Mutating a minibinder against a sigma-70 region 4 protein

The target is an RNA polymerase sigma-70 region 4 domain-containing protein from Eubacteriales.

Target sequence: MSKSEFETVLSGLECVKRPVEDAVLRNLRLENLRGAITELDVQGQNLLSLRYSGELTMEEIGQIYGISRMAVSKRLKKLHEKLGSSVS

Starting binder sequence: PPISEEDIEEAVRELFREIVEAIYRFIEEGDLEGLLEVVERNREFIRSNILGFFAYIEKFRGSPRYEKLLEIFKEVAA

Computed backbone of the complex, before any changes:
């Protein structure tokens, strides 16, 4: 077996192994995100859940909170930034 | 590296998707066992995010399975 053939075999084994490792890392990231969400204050959790589980539009959420669609969008953006730094 | 806002939004959607899909399957297909399994696995997450799940459940008010669905999520919220 040549050196090049040996490296090709090793690369093939690493290719199969990498998708499994990526799934594990993705699941760890999702678990950290889940924790970060549950640690948000009540207003932040309610906003996310209305948007993503309730499937409400930003306008509909605004009507519930008595604020503009733009204000809802700004709050969501700040939450995404906060969550992003929490899971980085 | 920093995660983009789009990547964070998609990850957040994925966390909620499992539960939302279990609710939908229960309403459409009657999969109570599937719903109960997902609810038990995610009790703390559901309780912390209960308002949005109630808003989703309300979309199925006309379903014969609505009252059972509401009962299950009220118990989690208690």
């Amino acid at each position: 077996m040549s050196k090049s053939e040996f490296e090709t075999v090793l690369s093939g084994l690493e290719c199969v192994k990498r998708p499994v490792e990526d799934a594990v890392l993705r699941n760890l990231r999702l678990e950290n995100l889940r924790g970060a969400i549950t640690e948000l204050d009540v207003q932040g959790q309610n906003l996310l859940s209305l948007r993503y589980s309730g499937e409400l539009t930003m306008e509909e959420i605004g009507q519930i909170y008595g604020i503009s669609r733009m204000a809802v969008s700004k709050r969501l953006k700040k939450l995404h930034e906060k969550l992003g730094s929490s899971v980085s | 590296p920093p995660i983009s806002e789009e990547d964070i939004e998609e990850a957040v959607r994925e966390l909620f998707r499992e539960i939302v899909e279990a609710i939908y399957r229960f309403i459409e297909e009657g999969d109570l066992e599937g719903l109960l399994e997902v609810v038990e696995r995610n009790r703390e997450f559901i309780r912390s995010n209960i308002l949005g799940f109630f808003a989703y459940i309300e979309k199925f008010r006309g379903s014969p399975r609505y009252e059972k669905l509401l009962e299950i999520f009220k118990e989690v919220a208690a």

None of these binders has been made or tested, so every structure and binding outcome here is a computed prediction.

Does mutating the binder from L to P at position 15 make binding tighter, looser or the same? Much looser, the prediction says. L15 sits in the binder's first helix, against the target's L30, L33 and R34, and with proline there the candidate has no reliable bound pose. Proline lacks both leucine's reach and the backbone NH that a helix uses for hydrogen bonding, so it probably harms contact and helix together. The starting design remains the baseline.

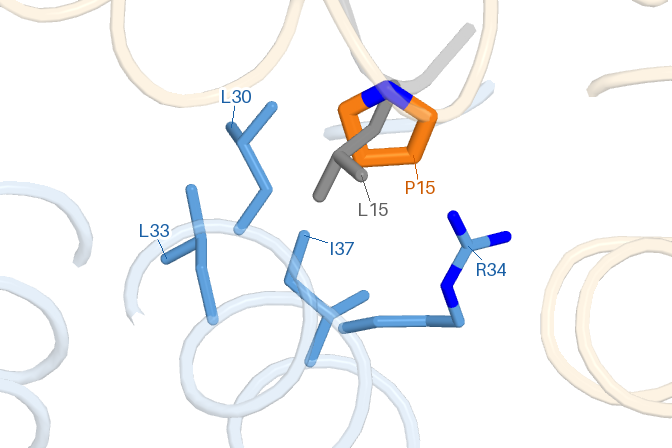
L to P at position 15, laid onto the earlier pose near target L30, L33, R34 and I37, with the old side chain gray, the new one orange and the target's residues blue. These views use one predicted model apiece and draw its polar contacts as dashes; the discussion ignores those that don't recur across predictions.

Does L to H at position 51 raise binding? It doesn't; it lowers predicted binding. L51, in the binder's second helix, rests on the target's N46 and L50, while the histidine candidate cannot be placed with confidence. A polar ring may be a poor substitute for leucine beside the target's greasy L50. Leucine stays.

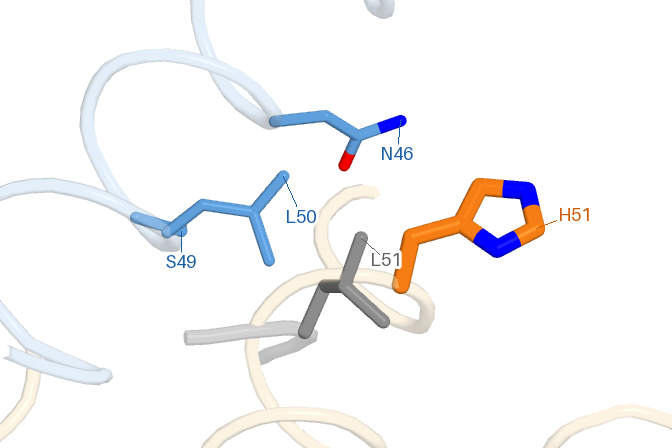
L to H at position 51, with target N46, S49 and L50.

Is the candidate with I to T at position 8 a stronger binder than the baseline? No, it is predicted to be about equivalent. Threonine meets the same target residues as isoleucine: H80, L83 and G84. Both side chains branch next to the backbone, which may let the smaller one fit in much the same way. The baseline keeps I8.

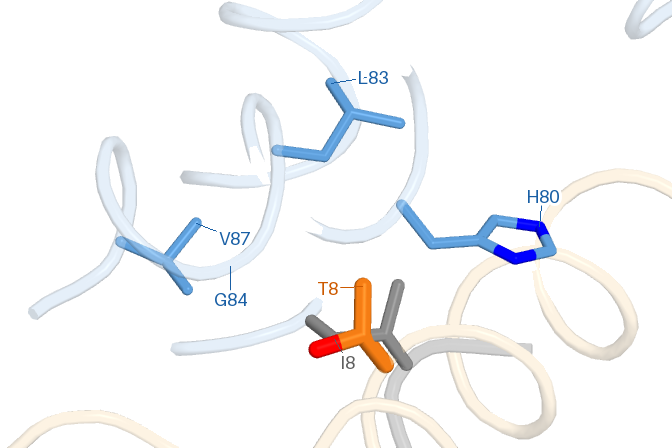
I to T at position 8, with target H80, L83, G84 and V87.

Would A to Y at position 11 cost the binder some of its binding? No, it is predicted to gain. Alanine in this first-helix position only grazes the target's L30 and L33, whereas tyrosine lies against R26, R29 and L30. The binder's I3 also picks up a contact with target R29. An aromatic ring can cover leucine and the long stems of arginines, a plausible source of the gain. This candidate becomes the baseline.

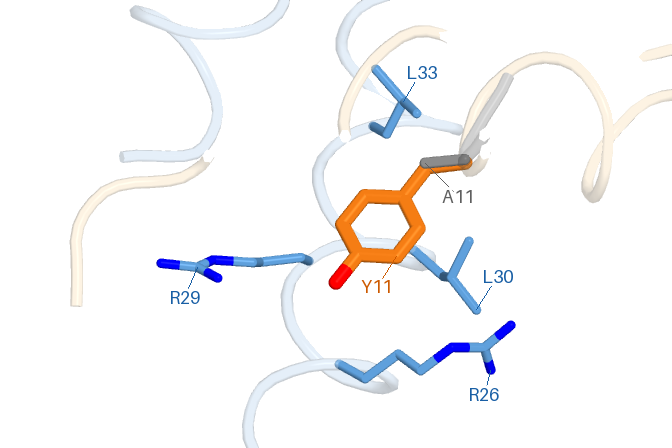
A to Y at position 11, with target R26, R29, L30 and L33.

Relative to that baseline, would Y to I at position 11 favor binding? No, it is expected to disfavor binding strongly. Isoleucine keeps the contact with target R29 and adds L33, but lets go of R26 and L30. It may be too short to span the tyrosine's patch, while sitting less comfortably in a helix than alanine. Y11 stays.

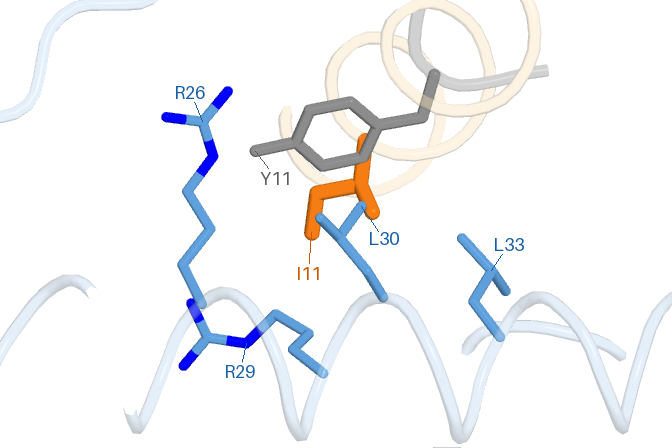
Y to I at position 11, with target R26, R29, L30 and L33.

Is Y to F at position 56 beneficial, detrimental or neutral? Detrimental, as modelled. Either ring reaches from the second helix to the target's S53 and E55. Elsewhere, binder V20 loses touch with target S53, and binder Y11 gains a hydrogen bond to target R29. The hydroxyl may suit these polar surroundings, but the contacts do not clearly explain the drop. Y56 is kept.

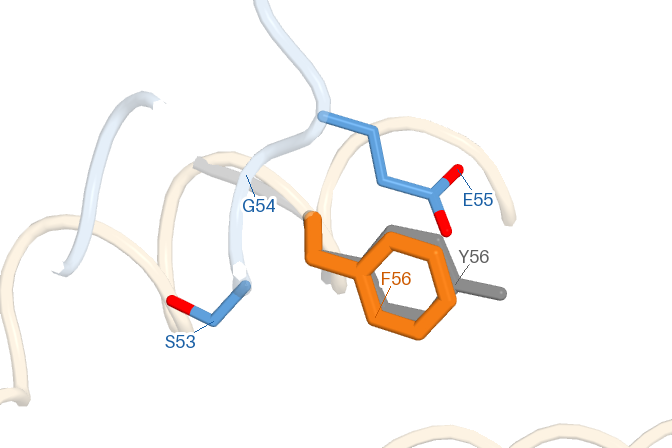
Y to F at position 56, with target S53, G54 and E55.

What is the verdict on F to Y at position 45: tighter, looser or the same? Predicted binding is far looser. The binder's F45, on the second helix, lies against target R34 and I37, and adding a hydroxyl leaves no dependable pose. Perhaps that polar group is crowded or buried without a partner near the isoleucine. The baseline is unchanged.

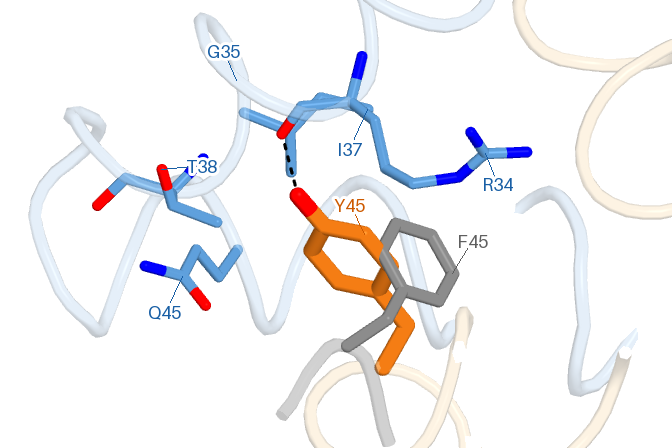
F to Y at position 45, with target R34, I37, T38 and Q45.

Does binding rise with L to M at position 15, F to K at position 45, L to E at position 51 and F to R at position 53 together? It doesn't; computed binding falls steeply. In the baseline, L15 and F45 cover the target's L30, L33, R34 and I37 between them, L51 meets target N46 and L50, and F53 touches target S53 and hydrogen bonds to it through the backbone. The candidate finds no convincing pose. Swapping three hydrophobic side chains for charged ones is a likely cause, though no single mutation can be blamed. None is kept.

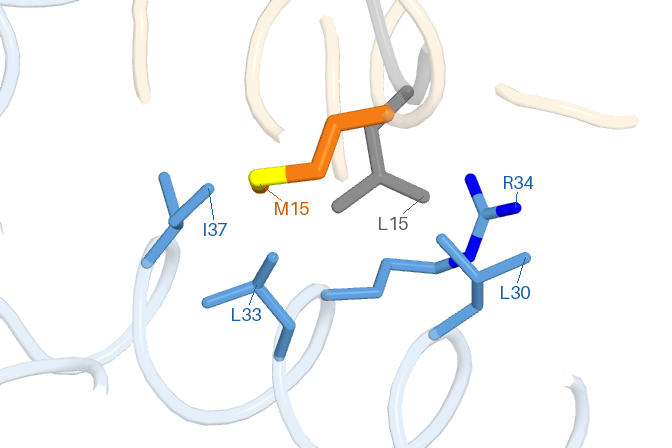
L to M at position 15, laid onto the earlier pose near target L30, L33, R34 and I37.

Do I to P at position 3, E to A at position 9, Y to A at position 11 and I to P at position 19 make a stronger binder than the baseline? Yes, a far stronger one by prediction, and the binder shifts on the target. Position 3, in a loop, trades target R29 for L33 and G84 while keeping V87. Binder A9 still touches target Y52, without glutamate's hydrogen bond to it or its contact with H80. Position 11 leaves target R26, R29 and L30 for L33 and R34. Position 19, in the first helix, has no lasting target contact before or after.

In the new pose, binder E5 hydrogen bonds to target Y52, and binder D7 forms a salt bridge with target R26. Smaller side chains and a proline within the helix may let it settle differently, which could explain why tyrosine is now dispensable at position 11. The credit belongs to the group, and all four mutations enter the baseline.

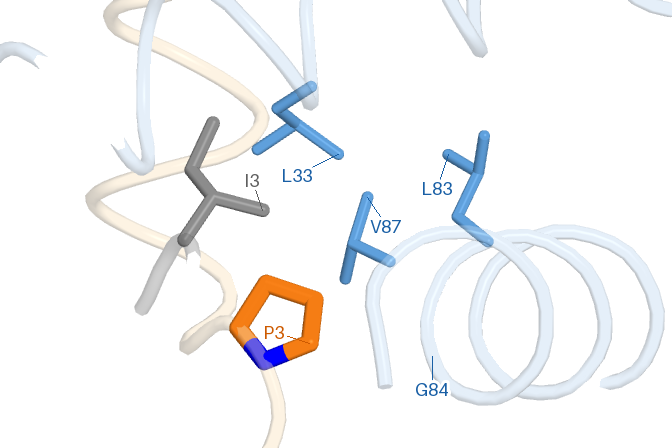
I to P at position 3, with the old binder laid onto the new pose near target L33, L83, G84 and V87.

Would E to N at position 10, I to M at position 50, L to M at position 51 and A to Y at position 55 cost some binding? Yes, the prediction is a loss. N10 gives up glutamate's contact with target L30, and binder D7 loses a salt bridge to target R29. Both methionines keep their backbone hydrogen bonds to target N46, and M51 still touches target N46, L50 and Y65. Position 55 moves from target L56 to L50 and I64. The losses along the first helix may outweigh anything the new ring adds, and the candidate is dropped.

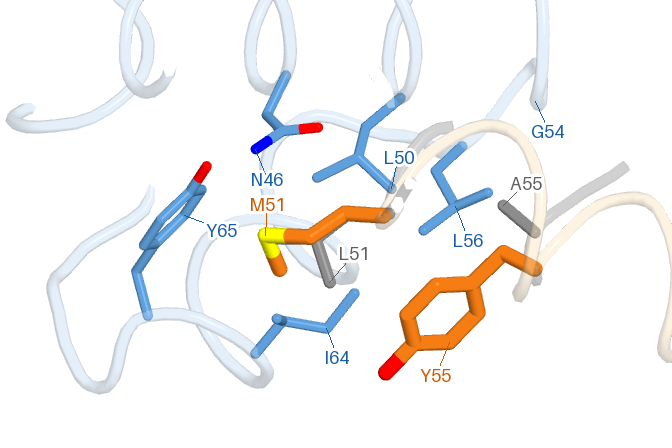
L to M at position 51 and A to Y at position 55, with target N46, L50, L56, I64 and Y65.

Would L to Y at position 15 favor binding over the baseline? No, it is predicted to disfavor binding heavily. Leucine now sits against target R34, I37 and T38. Tyrosine keeps the latter two, leaves R34 and hydrogen bonds to target Q45. Meanwhile, binder N49 stops packing against target Q45 and S49, and binder F16 comes off target S53. The larger ring seems to disturb its neighbors more than a new hydrogen bond can repay. L15 stays.

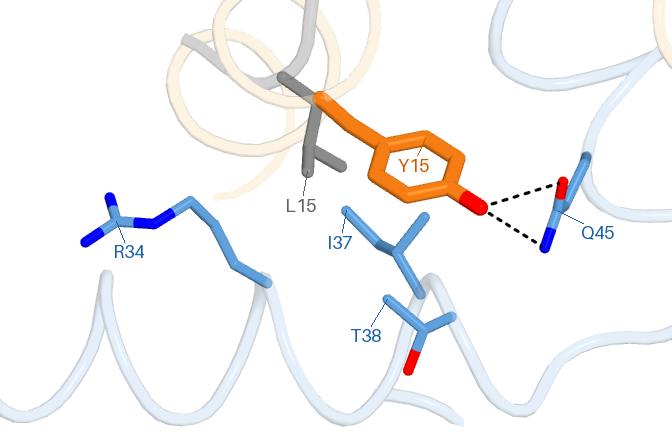
L to Y at position 15, with target R34, I37, T38 and Q45.

Is K to E at position 59 beneficial, detrimental or neutral? Roughly neutral for predicted binding. The second-helix lysine forms a salt bridge with target E55, while glutamate makes no persistent contact. Small changes follow elsewhere, including a hydrogen bond from binder N49 to target S49. The salt bridge may be worth little, as is common near water, or those changes may offset it. K59 remains.

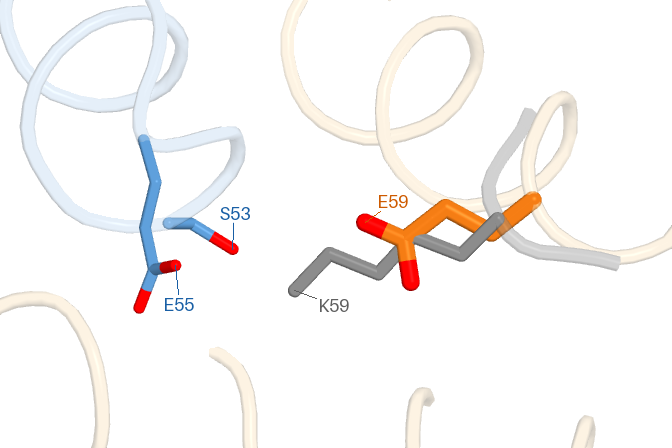
K to E at position 59, with target S53 and E55.

Is binding tighter, looser or the same with P to E at position 3, I to L at position 8, V to I at position 12 and G to R at position 52? Far looser, as computed. Glutamate abandons proline's contacts with target L33, G84 and V87. L8 leaves target H80, and both L8 and I12 now reach target I37 and L48. R52 hydrogen bonds to target S53, in a region glycine only skims, and binder K59 loses its salt bridge. Losing the proline or crowding the interface could each be responsible, despite the added contacts. The baseline stands.

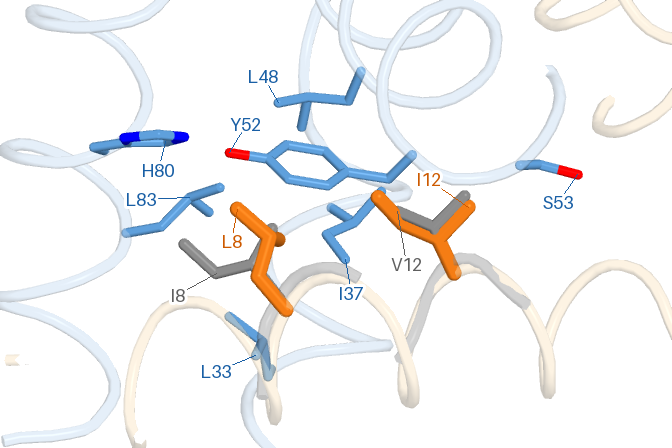
I to L at position 8 and V to I at position 12, with target L33, I37, L48, Y52 and L83.

Does I to N at position 50 raise binding? It doesn't; predicted binding drops sharply. The backbone of I50 hydrogen bonds to target N46, which asparagine merely brushes. Binder N49 also loses its packing against target Q45 and S49, and binder I8 leaves target Y52. Since the old contact runs through the backbone, isoleucine may matter indirectly, by holding this part of the second helix in shape. It is retained.

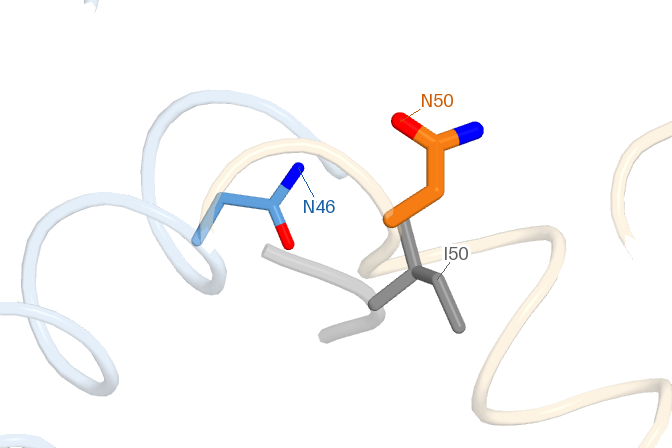
I to N at position 50, with target N46.

Is the candidate with N to H at position 49 a stronger binder than the baseline? Yes, it is predicted to be stronger. Histidine preserves asparagine's hydrogen bond and packing with target Q45, and exchanges target S49 for V42. Binder V12 gains target L48 and S49, and binder R13 hydrogen bonds to the backbone of target Y52. The backbone bonds from binder I50 and L51 to target N46 disappear, so they are apparently not essential. A ring that can both hydrogen bond and rest on a valine seems to suit this mixed surface. H49 joins the baseline.

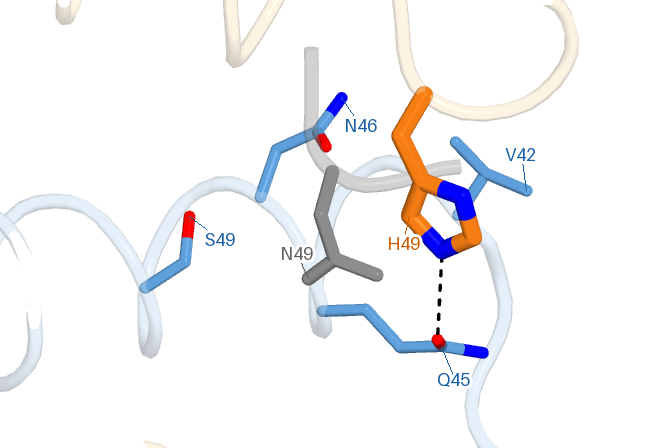
N to H at position 49, with target V42, Q45, N46 and S49.

Would E to D at position 5, I to L at position 8, A to R at position 9 and F to L at position 16 cost the binder any binding? Yes, a large loss is predicted. The shorter D5 keeps the hydrogen bond to target Y52 but no longer reaches H80. L8 leaves target L83 for I37, L48 and Y52. R9 brings a positive charge close to the target's R51, and L16 hardly reaches the target where phenylalanine covers Q45 and S49. Repulsion and lost packing could both contribute. All four mutations are discarded.

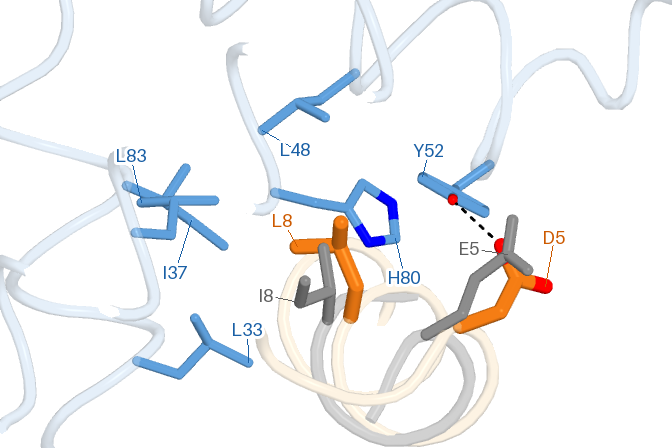
I to L at position 8 and E to D at position 5, with target L33, I37, L48, Y52, H80 and L83.

Would D to E at position 7, I to L at position 8, V to I at position 12 and L to K at position 51 favor binding? No, they are expected to disfavor it greatly. E7 keeps the salt bridge to target R29 but loses the one to R26. L8 gives up target L33 and L83 and gains Y52, while I12 adds target I37. Position 51 only grazes target N46 either way. These conservative first-helix changes may spoil a close fit, although their effects cannot be separated from the lysine's. The baseline holds.

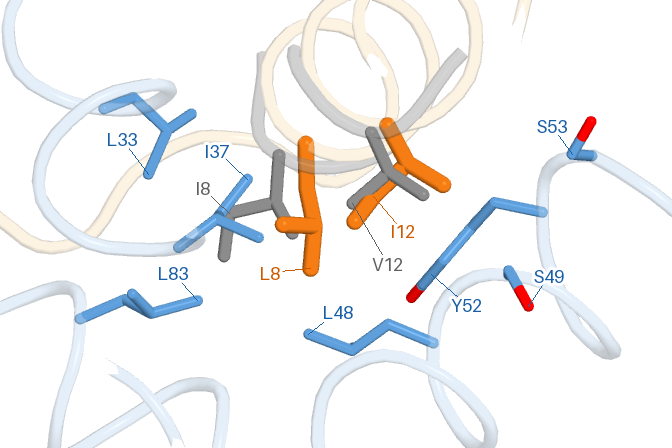
I to L at position 8 and V to I at position 12, with target L33, I37, L48, S49, Y52 and L83.

The best design overall carries I to P at position 3, E to A at position 9, I to P at position 19 and N to H at position 49, with position 11 back at its original alanine. It is predicted to bind far better than the start, through a confidently modelled interface.

Final binder sequence: PPPSEEDIAEAVRELFREPVEAIYRFIEEGDLEGLLEVVERNREFIRSHILGFFAYIEKFRGSPRYEKLLEIFKEVAA

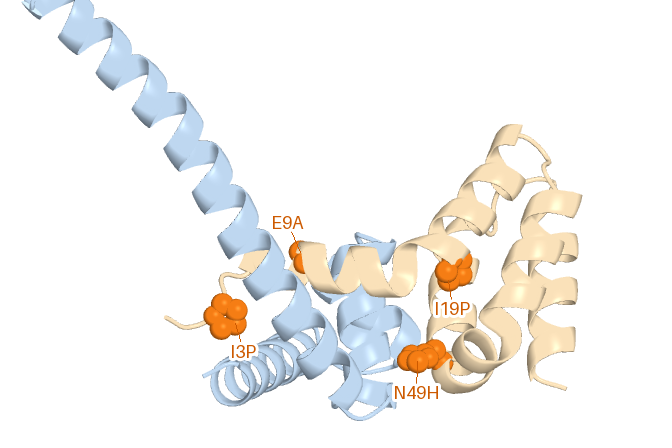
The whole final complex, with the target pale blue, the binder pale orange and the side chains that differ from the start as orange spheres.

Against this target, the predictions favor a closely fitted nonpolar face on the binder's first helix and the loop before it. Binder P3 and I8 cover the target around L33, H80, L83 and V87, binder V12 meets target L48, S49 and Y52, and binder L15 meets target R34, I37 and T38. Small alanines fit at positions 9 and 11 in the final pose, and the ring of F16 covers target Q45 and S49. Polar partners complete the interface: D7 for target R26 and R29, E5 for target Y52, and a hydrogen-bonding ring at position 49 for target V42 and Q45.

The predictions argue against proline or tyrosine at binder position 15 and asparagine at position 50. In the earlier pose, they also prefer F45 to tyrosine, L51 to histidine and Y56 to phenylalanine. Every candidate with leucine at position 8 fares much worse, though always alongside other mutations, while reversing the charge at position 59 makes little difference. Extra bulk is best avoided wherever it gains new contacts by disturbing the packing along the first helix.